# Fitting an antibody to a Borreliella garinii DUF276 protein

An oily patch bordered by charges poses a chemical problem: a binder has to cover the nonpolar surface without stranding the polar groups around it. The DUF276 domain-containing protein of Borreliella garinii presents such a site, with hydrophobic helical faces, nearby lysines and an arginine-bearing loop. The binder is an antibody Fv.

Target sequence: MKKTYKFSLGKKKYAYLKAIYKTEAKDAIYKEIDTQIRDIYNKILTEKYIEMGTSLRYQDFLAPVSIIRGIKELRIGTCIKSDDTKKITELSESEFTFNKDENTKENEIIIFDTKKRLLINRE

Starting design: VH: EVQLVESGPGLVKPSETLSLTCTVSRFPSGFDFWTWIRQPPGKGLEWIGGIFLSGFTEYSSWAKSRVTISVDTSKNQFSLKLSSVTAADTAVYYCARLKIPGIGGPRSLDLWGQGTLVTVSS VL: DIQMTQSPSSLSASVGDRVTITCQSIKSSSKIFVGWYQQKPGKAPKLLIYENNILHSGVPSRFSGSGSGTDFTLTISSLQPEDFATYYCAGQDSLSVVTTFGQGTKVEIK

Predicted complex (target, then binder):
């Protein structure tokens, strides 16, 4: 008998992600860099961040993005919300933490959407 | 001074899984990428894939369907599993470090293990 | 994956000769970076040149690398007896760590 998988059903938390980078290389192709960063995020999130209670470790993104030649500085921004009602462009920078881990409780699952809730900016 | 040593069975039966471990004297801080490369007897070098300490992997196109690379930082080890082996997988297997000194910086395969021969035979 | 075509497959030369080995990549939309490796029989490969033209620490100055775009060259300005070995290029594009080795060039001393 299936008693319950309802133990608050895992509280859903919604991640808003930023990757902010600098480059001094004149031959950098920004569109290709942004695409590659997004692909790296997707791979990490689909391979490592699938279980309840998994904390968001900013270092998980920092090292693989180093694959891209010519990036000089990289900031990994995170903002965790209890709902997904806001677009990422509606959030102020002060709502993000940068280069810090986001701890999750054992009953929490973080929901990612790299199409809607990942912003990649060049400074 | 970082050193790398490959270990594992030297003989694997066809259709089974080849399993190797590279023991590293220490994992340095940074962005280094820990790599497997092989060389069939009398032939050239063939890049397989590698792993960052975060667990992020990259593989050559041929390796994606059969290869799994993993890392255990508590044991200073990273590992190679190659499934469904055939005689064509007979090779000397090397582990190597791709040194990446900083984000977006230059890189080099500057440290190699001595290699271990794996023979696939009945 | 990019592809690297290395030539020649083998060559014979005398001590003191200038030796040139080439690699070509299949053109990609991204810049290509090449390393050069030396391998003696029964030994692991040894790094000579990385990032196209940077000499690795401890490597004799008679070794040099050049090239950009799709064409890359390793030059040994005055071949020594200890340079008898097989040489490999290895390429990556600027957006990836996926690496491709050339087929190798065996350098034999006459």
């Amino acid at each position: 008998m299936k008693k319950t998988y309802k133990f608050s059903l895992g509280k859903k938390k919604y991640a808003y992600l930023k990757a902010i980078y600098k480059t001094e290389a004149k031959d950098a192709i920004y569109k290709e860099i942004d695409t590659q960063i997004r692909d790296i995020y997707n791979k990490i999130l689909t391979e490592k961040y699938i279980e309840m209670g998994t904390s968001l470790r900013y270092q998980d993104f920092l090292a693989p993005v180093s694959i891209i030649r010519g990036i000089k500085e990289l900031r990994i921004g995170t903002c965790i919300k209890s709902d997904d009602t806001k677009k990422i462009t509606e959030l102020s920078e002060s709502e993000f933490t940068f280069n810090k881990d986001e701890n999750t409780k054992e009953n929490e699952i973080i929901i990612f959407d790299t199409k809607k809730r990942l912003l990649i900016n060049r400074e | 001074e970082v050193q790398l040593v490959e270990s594992g069975p030297g003989l694997v039966k066809p259709s089974e899984t080849l399993s190797l471990t590279c023991t590293v004297s220490r994992f340095p801080s940074g962005f280094d990428f820990w790599t497997w490369i092989r060389q069939p007897p009398g032939k050239g070098l063939e890049w397989i894939g590698g792993i960052f300490l975060s667990g992020f992997t990259e593989y050559s196109s041929w390796a994606k369907s059969r290869v799994t690379i993993s890392v255990d930082t508590s044991k200073n080890q990273f590992s190679l599993k190659l499934s469904s082996v055939t005689a064509a997988d007979t090779a000397v297997y090397y582990c190597a470090r791709l040194k990446i000194p900083g984000i977006g910086g230059p890189r080099s395969l500057d440290l190699w293990g001595q290699g271990t021969l794996v023979t696939v035979s009945s | 994956d990019i592809q690297m075509t290395q030539s020649p497959s083998s060559l014979s030369a005398s001590v003191g000769d200038r030796v040139t080995i080439t690699c070509q990549s299949i053109k990609s939309s991204s810049k290509i970076f090449v390393g050069w490796y030396q391998q003696k029989p029964g030994k692991a490969p040894k790094l000579l040149i990385y990032e196209n033209n940077i000499l690795h620490s401890g490597v004799p100055s008679r070794f040099s690398g050049s090239g950009s775009g799709t064409d890359f060259t390793l030059t040994i300005s005055s071949l020594q007896p200890e340079d008898f070995a097989t040489y490999y290029c290895a390429g990556q594009d600027s957006l990836s760590v996926v690496t491709t080795f050339g087929q190798g060039t065996k350098v034999e001393i006459k």

Structures and outcomes here all come from computer prediction, with nothing measured at the bench. Numbering runs sequentially along each chain, and binder residues are labelled heavy or light. Each variant is compared with the parent, the best design up to that point.

## Heavy R107->G

Does heavy R107->G weaken or strengthen the association with the target? It is predicted to weaken it.

In CDR-H3, the arginine hydrogen-bonds to the backbone of target S66 and I67 and lies against target R69, despite their like charges. Glycine only grazes that arginine, and the antibody docks differently, suggesting that the side chain helps seat it.

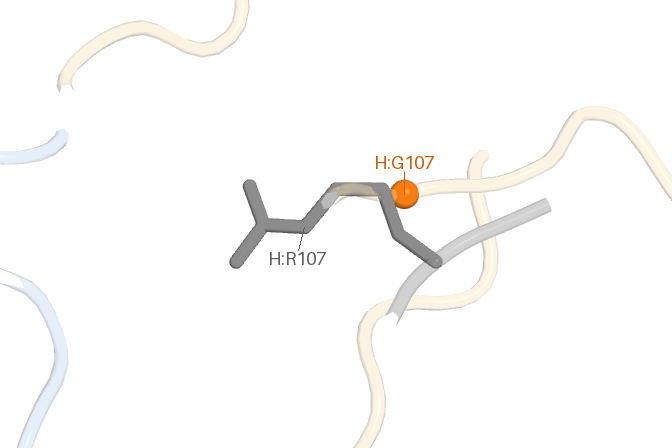
Heavy R107->G with the parent laid onto the new arrangement, old side chain gray and new orange; target residues, blue in close-ups, are too distant to be drawn. Only one of the repeated predictions is pictured each time, with dashes for its possible hydrogen bonds; the description keeps to bonds found in a majority of the models.

## Heavy T57->V

What does heavy T57->V do to affinity? Nothing meaningful, by prediction.

This CDR-H2 residue hydrogen-bonds to target K43 through its backbone. Valine keeps that bond, so the threonine hydroxyl appears dispensable. The parent stays.

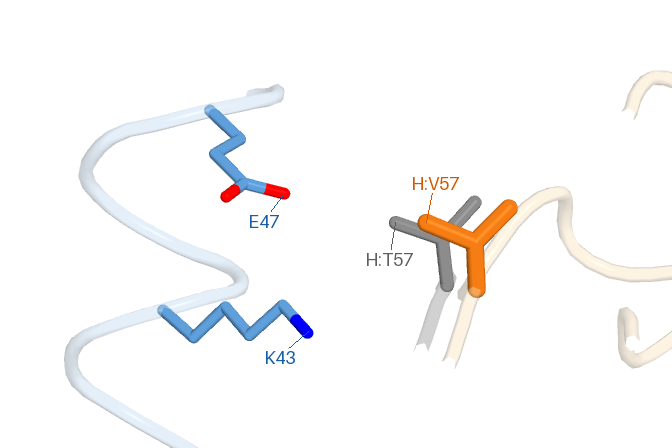
Heavy T57->V near target K43 and E47.

## Heavy R107->P

Is heavy R107->P a stronger or weaker binder than the parent? Far weaker, in the model.

No reliable complex emerges. Proline cannot reproduce the arginine's bonds to the backbone of target S66 and I67. Its ring also constrains the main chain, which may distort CDR-H3 and explain why it fares worse than glycine.

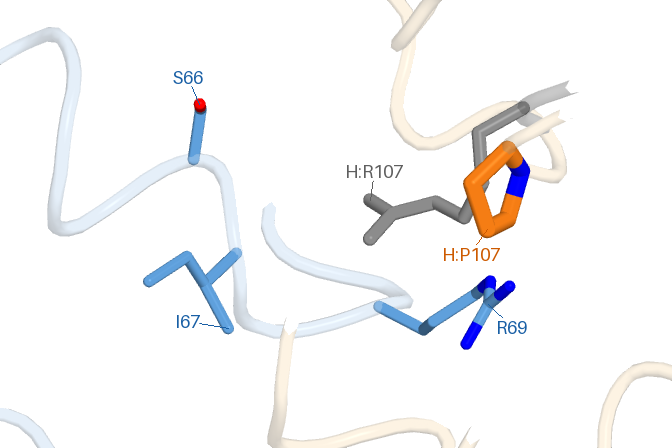
Heavy R107->P laid onto the parent complex, with target S66, I67 and R69.

## Heavy G104->L

Does heavy G104->L improve affinity? No, predicted affinity drops sharply.

This CDR-H3 glycine forms backbone-to-backbone hydrogen bonds with target S66 and G70. With leucine, the model finds no convincing way to dock. So close an approach between main chains probably leaves little room for a bulky side chain.

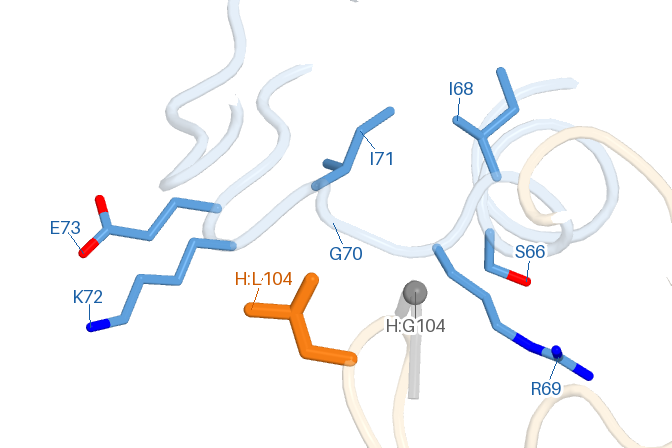
Heavy G104->L with target S66 and I68 through E73.

## Heavy F31->L

Is the heavy F31->L version a better binder? No, the two are predicted to be on par.

The CDR-H1 phenylalanine rests on target L62, A63 and S66, along a helix. Leucine retains only the alanine contact, yet a smaller hydrophobe seems sufficient. The parent is kept.

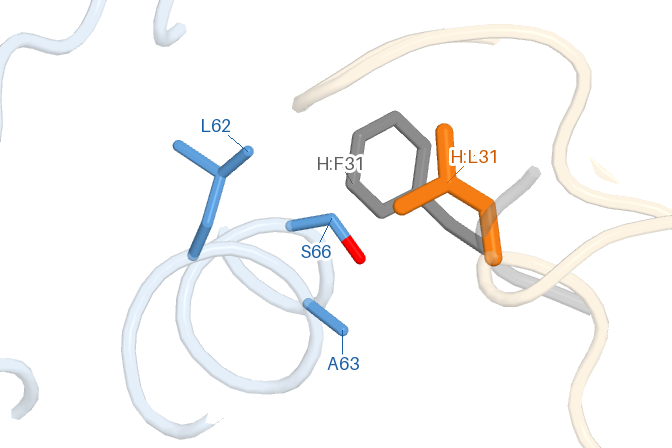
Heavy F31->L beside target L62, A63 and S66.

## Heavy F52->Y and light S94->L

Do heavy F52->Y and light S94->L weaken or strengthen the association? The model says neither.

In CDR-H2, tyrosine keeps the phenylalanine's contacts with target A63 and P64 but loses I67. In CDR-L3, leucine preserves the serine's packing and backbone hydrogen bond with target R69. Elsewhere, heavy S54 now meets target D60, and heavy R107 leans on target I67. Small gains and losses may cancel, and neither replacement is kept.

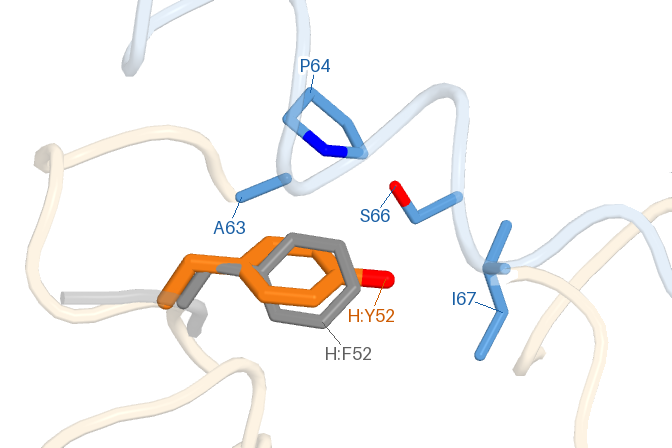
Heavy F52->Y with target A63, P64, S66 and I67.

## Heavy G30->M

What does heavy G30->M do to affinity? It raises the predicted affinity.

The CDR-H1 glycine has no consistent contact with the target, while methionine brushes target Q59 and A63. It may cover a little more of the helix or steady its own loop, but such faint contacts do not fully explain the gain. This variant becomes the parent.

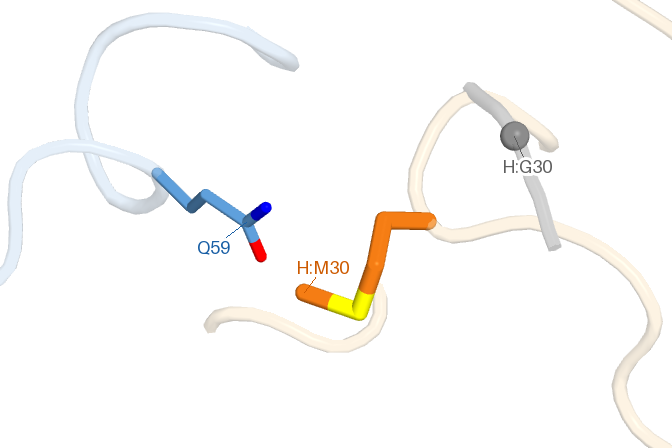
Heavy G30->M beside target Q59.

## Heavy S54->V

Is heavy S54->V stronger or weaker than the new parent? Stronger, as modelled.

The CDR-H2 serine hydrogen-bonds through its backbone to target K48. Valine preserves that bond and adds packing against target D60 and P64. Its methyl groups plausibly fill space beside the proline ring that serine leaves open. The replacement is carried forward.

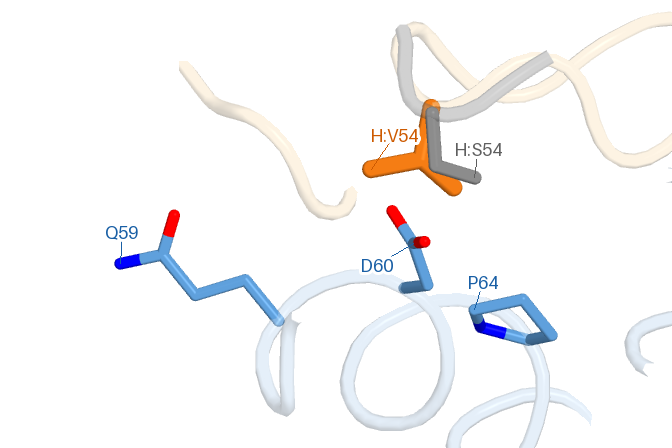
Heavy S54->V with target Q59, D60 and P64.

## Heavy G104->S and light E51->D

Do heavy G104->S and light E51->D improve affinity? No, computed affinity holds steady.

In this parent, the glycine only skims target S66 and I68 through I71, and serine skims just G70 and I71. In CDR-L2, the shorter aspartate keeps the glutamate's salt bridge to target R69. Light S94 gains packing on target R69 and light L95 on target I33, while heavy I103 loses target I71. Staying small and staying acidic seem tolerable together, but the parent is unchanged.

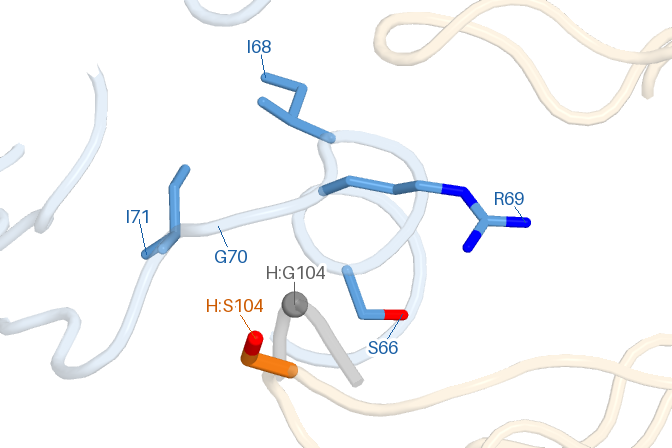
Heavy G104->S with target S66, I68, R69, G70 and I71.

## Heavy R107->L and light S96->Q

Is the variant with heavy R107->L and light S96->Q the better binder? No, it is predicted to match the parent, which stays.

Leucine gives up the arginine's hydrogen bonds, but packs against target I67 and R69 and removes the like-charge pairing. The CDR-L3 glutamine just reaches target Q36 and I67, where serine grazes only the latter. Heavy G104 regains its backbone bond to target S66, light L95 adds packing on target I33 and Q36, and heavy M30 loses target Q59.

Set beside glycine and proline, this suggests that heavy position 107 needs packing bulk more than charge, although the second replacement could be compensating.

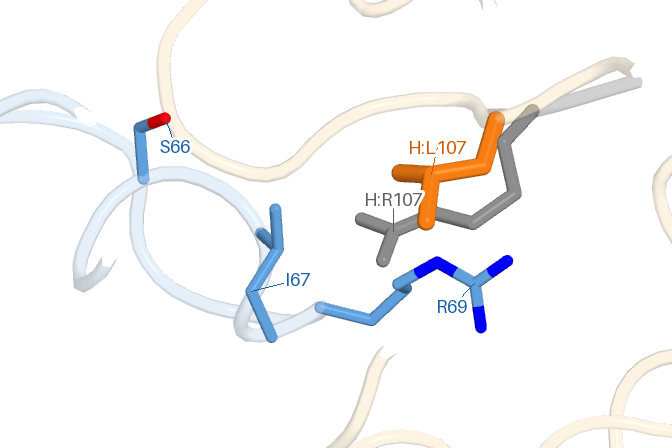
Heavy R107->L with target S66, I67 and R69.

## Heavy F31->E and heavy F52->D

Do heavy F31->E and heavy F52->D weaken or strengthen the association? They are predicted to weaken it greatly.

Between them, the phenylalanines cover target L62, A63, P64, S66 and I67. With acids in their place, no dependable complex is found. Burying carboxylates against this largely nonpolar helix would strip away their water without supplying a countercharge. That is a likely cause, though the blame cannot be divided.

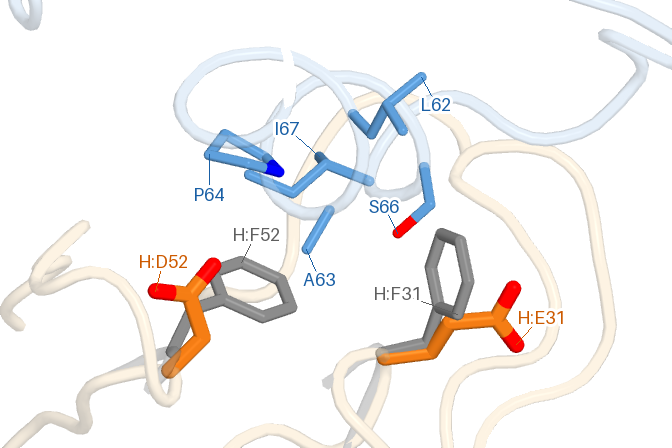
Heavy F31->E and F52->D laid onto the parent complex, with target L62, A63, P64, S66 and I67.

## Heavy E58->Y and heavy G104->I

What do heavy E58->Y and heavy G104->I do to affinity? They lower it steeply in the prediction.

The model cannot place this variant with confidence. Tyrosine removes the charge behind a CDR-H2 salt bridge to target K43, and isoleucine adds bulk beside the target loop. Since leucine alone is so damaging at heavy position 104, crowding could suffice to explain the result. The value of the salt bridge remains unresolved.

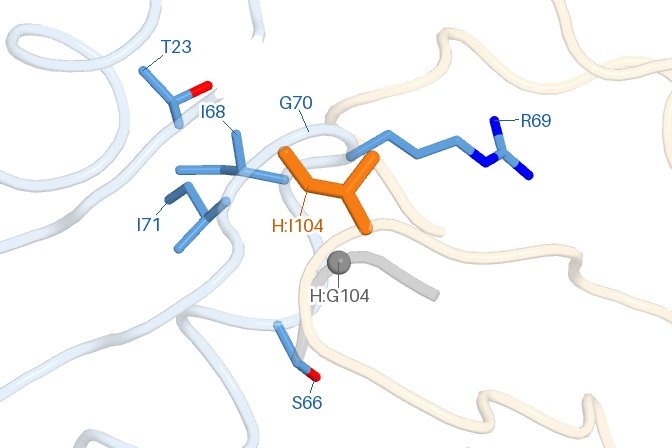
Heavy G104->I laid onto the parent complex, with target T23, S66, I68, R69, G70 and I71.

## Heavy L53->E

Is heavy L53->E stronger or weaker than the parent? Neither, with predicted binding about level.

Neither side chain at this CDR-H2 position makes lasting contact with the target, which probably explains why an acid is tolerated. Other contacts shuffle: heavy M30 settles on target L62 and A63, the hydrogen bond to target S66 passes from heavy R107 to heavy G104, and light L95 leaves target E32. The parent stays.

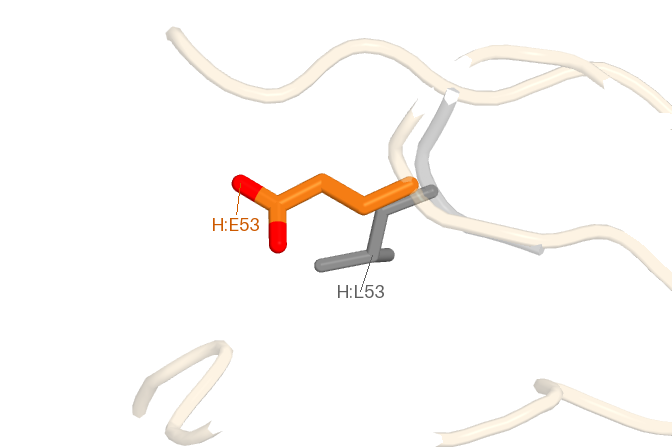
Heavy L53->E, with no target residue close enough to be drawn.

## Heavy I103->Y and light S94->F

Do heavy I103->Y and light S94->F improve affinity? Yes, predicted affinity improves.

In CDR-H3, isoleucine contacts target I71 and L74. Tyrosine keeps both, extends to target V65, S66 and K72, and hydrogen-bonds to the backbone of target L62. It suits a hydrophobic surface with an accessible backbone group.

The light-chain phenylalanine retains the serine's backbone bond to target R69 and reaches target I29 and E32 on another helix, contacts the earlier leucine does not make. Heavy G104 also gains a backbone bond with target I71, and light L95 packs on target I33 and Q36. Either ring, or both, could supply the gain, and both are carried forward.

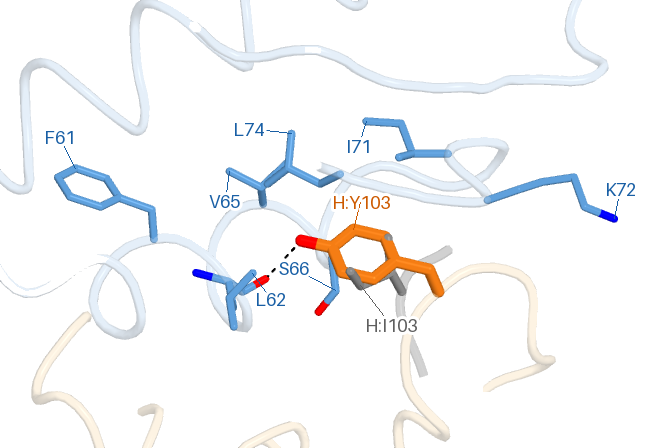
Heavy I103->Y with target F61, L62, V65, S66, I71, K72 and L74.

## Light L95->M

Is the light L95->M version a better binder? No, the model puts it on par.

This CDR-L3 leucine lies against target E32, I33, Q36 and I68. Methionine loses the packing on Q36 but keeps the rest, along with the backbone hydrogen bond to that glutamine. Either hydrophobe seems to fit, and leucine stays.

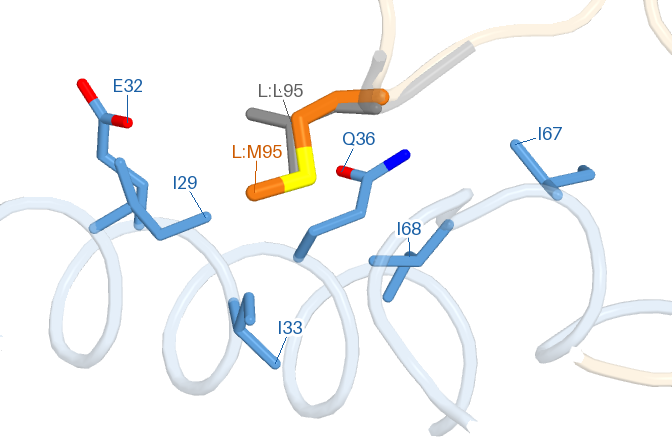
Light L95->M with target I29, E32, I33, Q36, I67 and I68.

## The final design

The best design combines heavy G30->M, S54->V and I103->Y with light S94->F. It is predicted to bind far better than the start, with a confidently modelled interface.

Final sequence: VH: EVQLVESGPGLVKPSETLSLTCTVSRFPSMFDFWTWIRQPPGKGLEWIGGIFLVGFTEYSSWAKSRVTISVDTSKNQFSLKLSSVTAADTAVYYCARLKIPGYGGPRSLDLWGQGTLVTVSS VL: DIQMTQSPSSLSASVGDRVTITCQSIKSSSKIFVGWYQQKPGKAPKLLIYENNILHSGVPSRFSGSGSGTDFTLTISSLQPEDFATYYCAGQDFLSVVTTFGQGTKVEIK

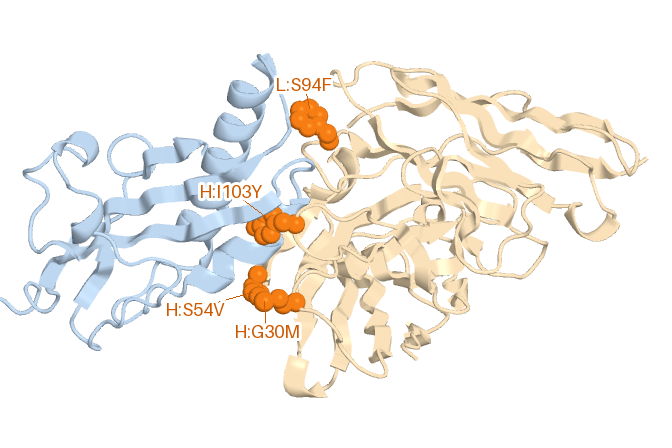
The final complex, target pale blue and binder pale orange, with side chains that differ from the start as orange spheres.

## What this target wants

The predictions favor nonpolar cover for the target helix from D60 to I67: hydrophobic or aromatic side chains at heavy 31 and 52, and valine over serine at heavy 54. Heavy F56, never varied, extends that cover to target I40 and I44. Methionine is preferred to glycine at heavy 30. Tyrosine at heavy 103 and phenylalanine at light 94 are favored as a pair, with leucine or methionine at light 95.

Around target R69, the models retain an acid at light 51, a hydrogen bond from light Q92 and packing from light F33. Heavy 107 appears to need a substantial side chain, arginine or possibly leucine, while heavy 104 should stay small. The target lysines K43 and K48 are met by the CDR-H2 backbone, with heavy E58 also pairing with K43.

The predictions argue against bulk at heavy 104, glycine or proline at heavy 107, and acids placed together at heavy 31 and 52.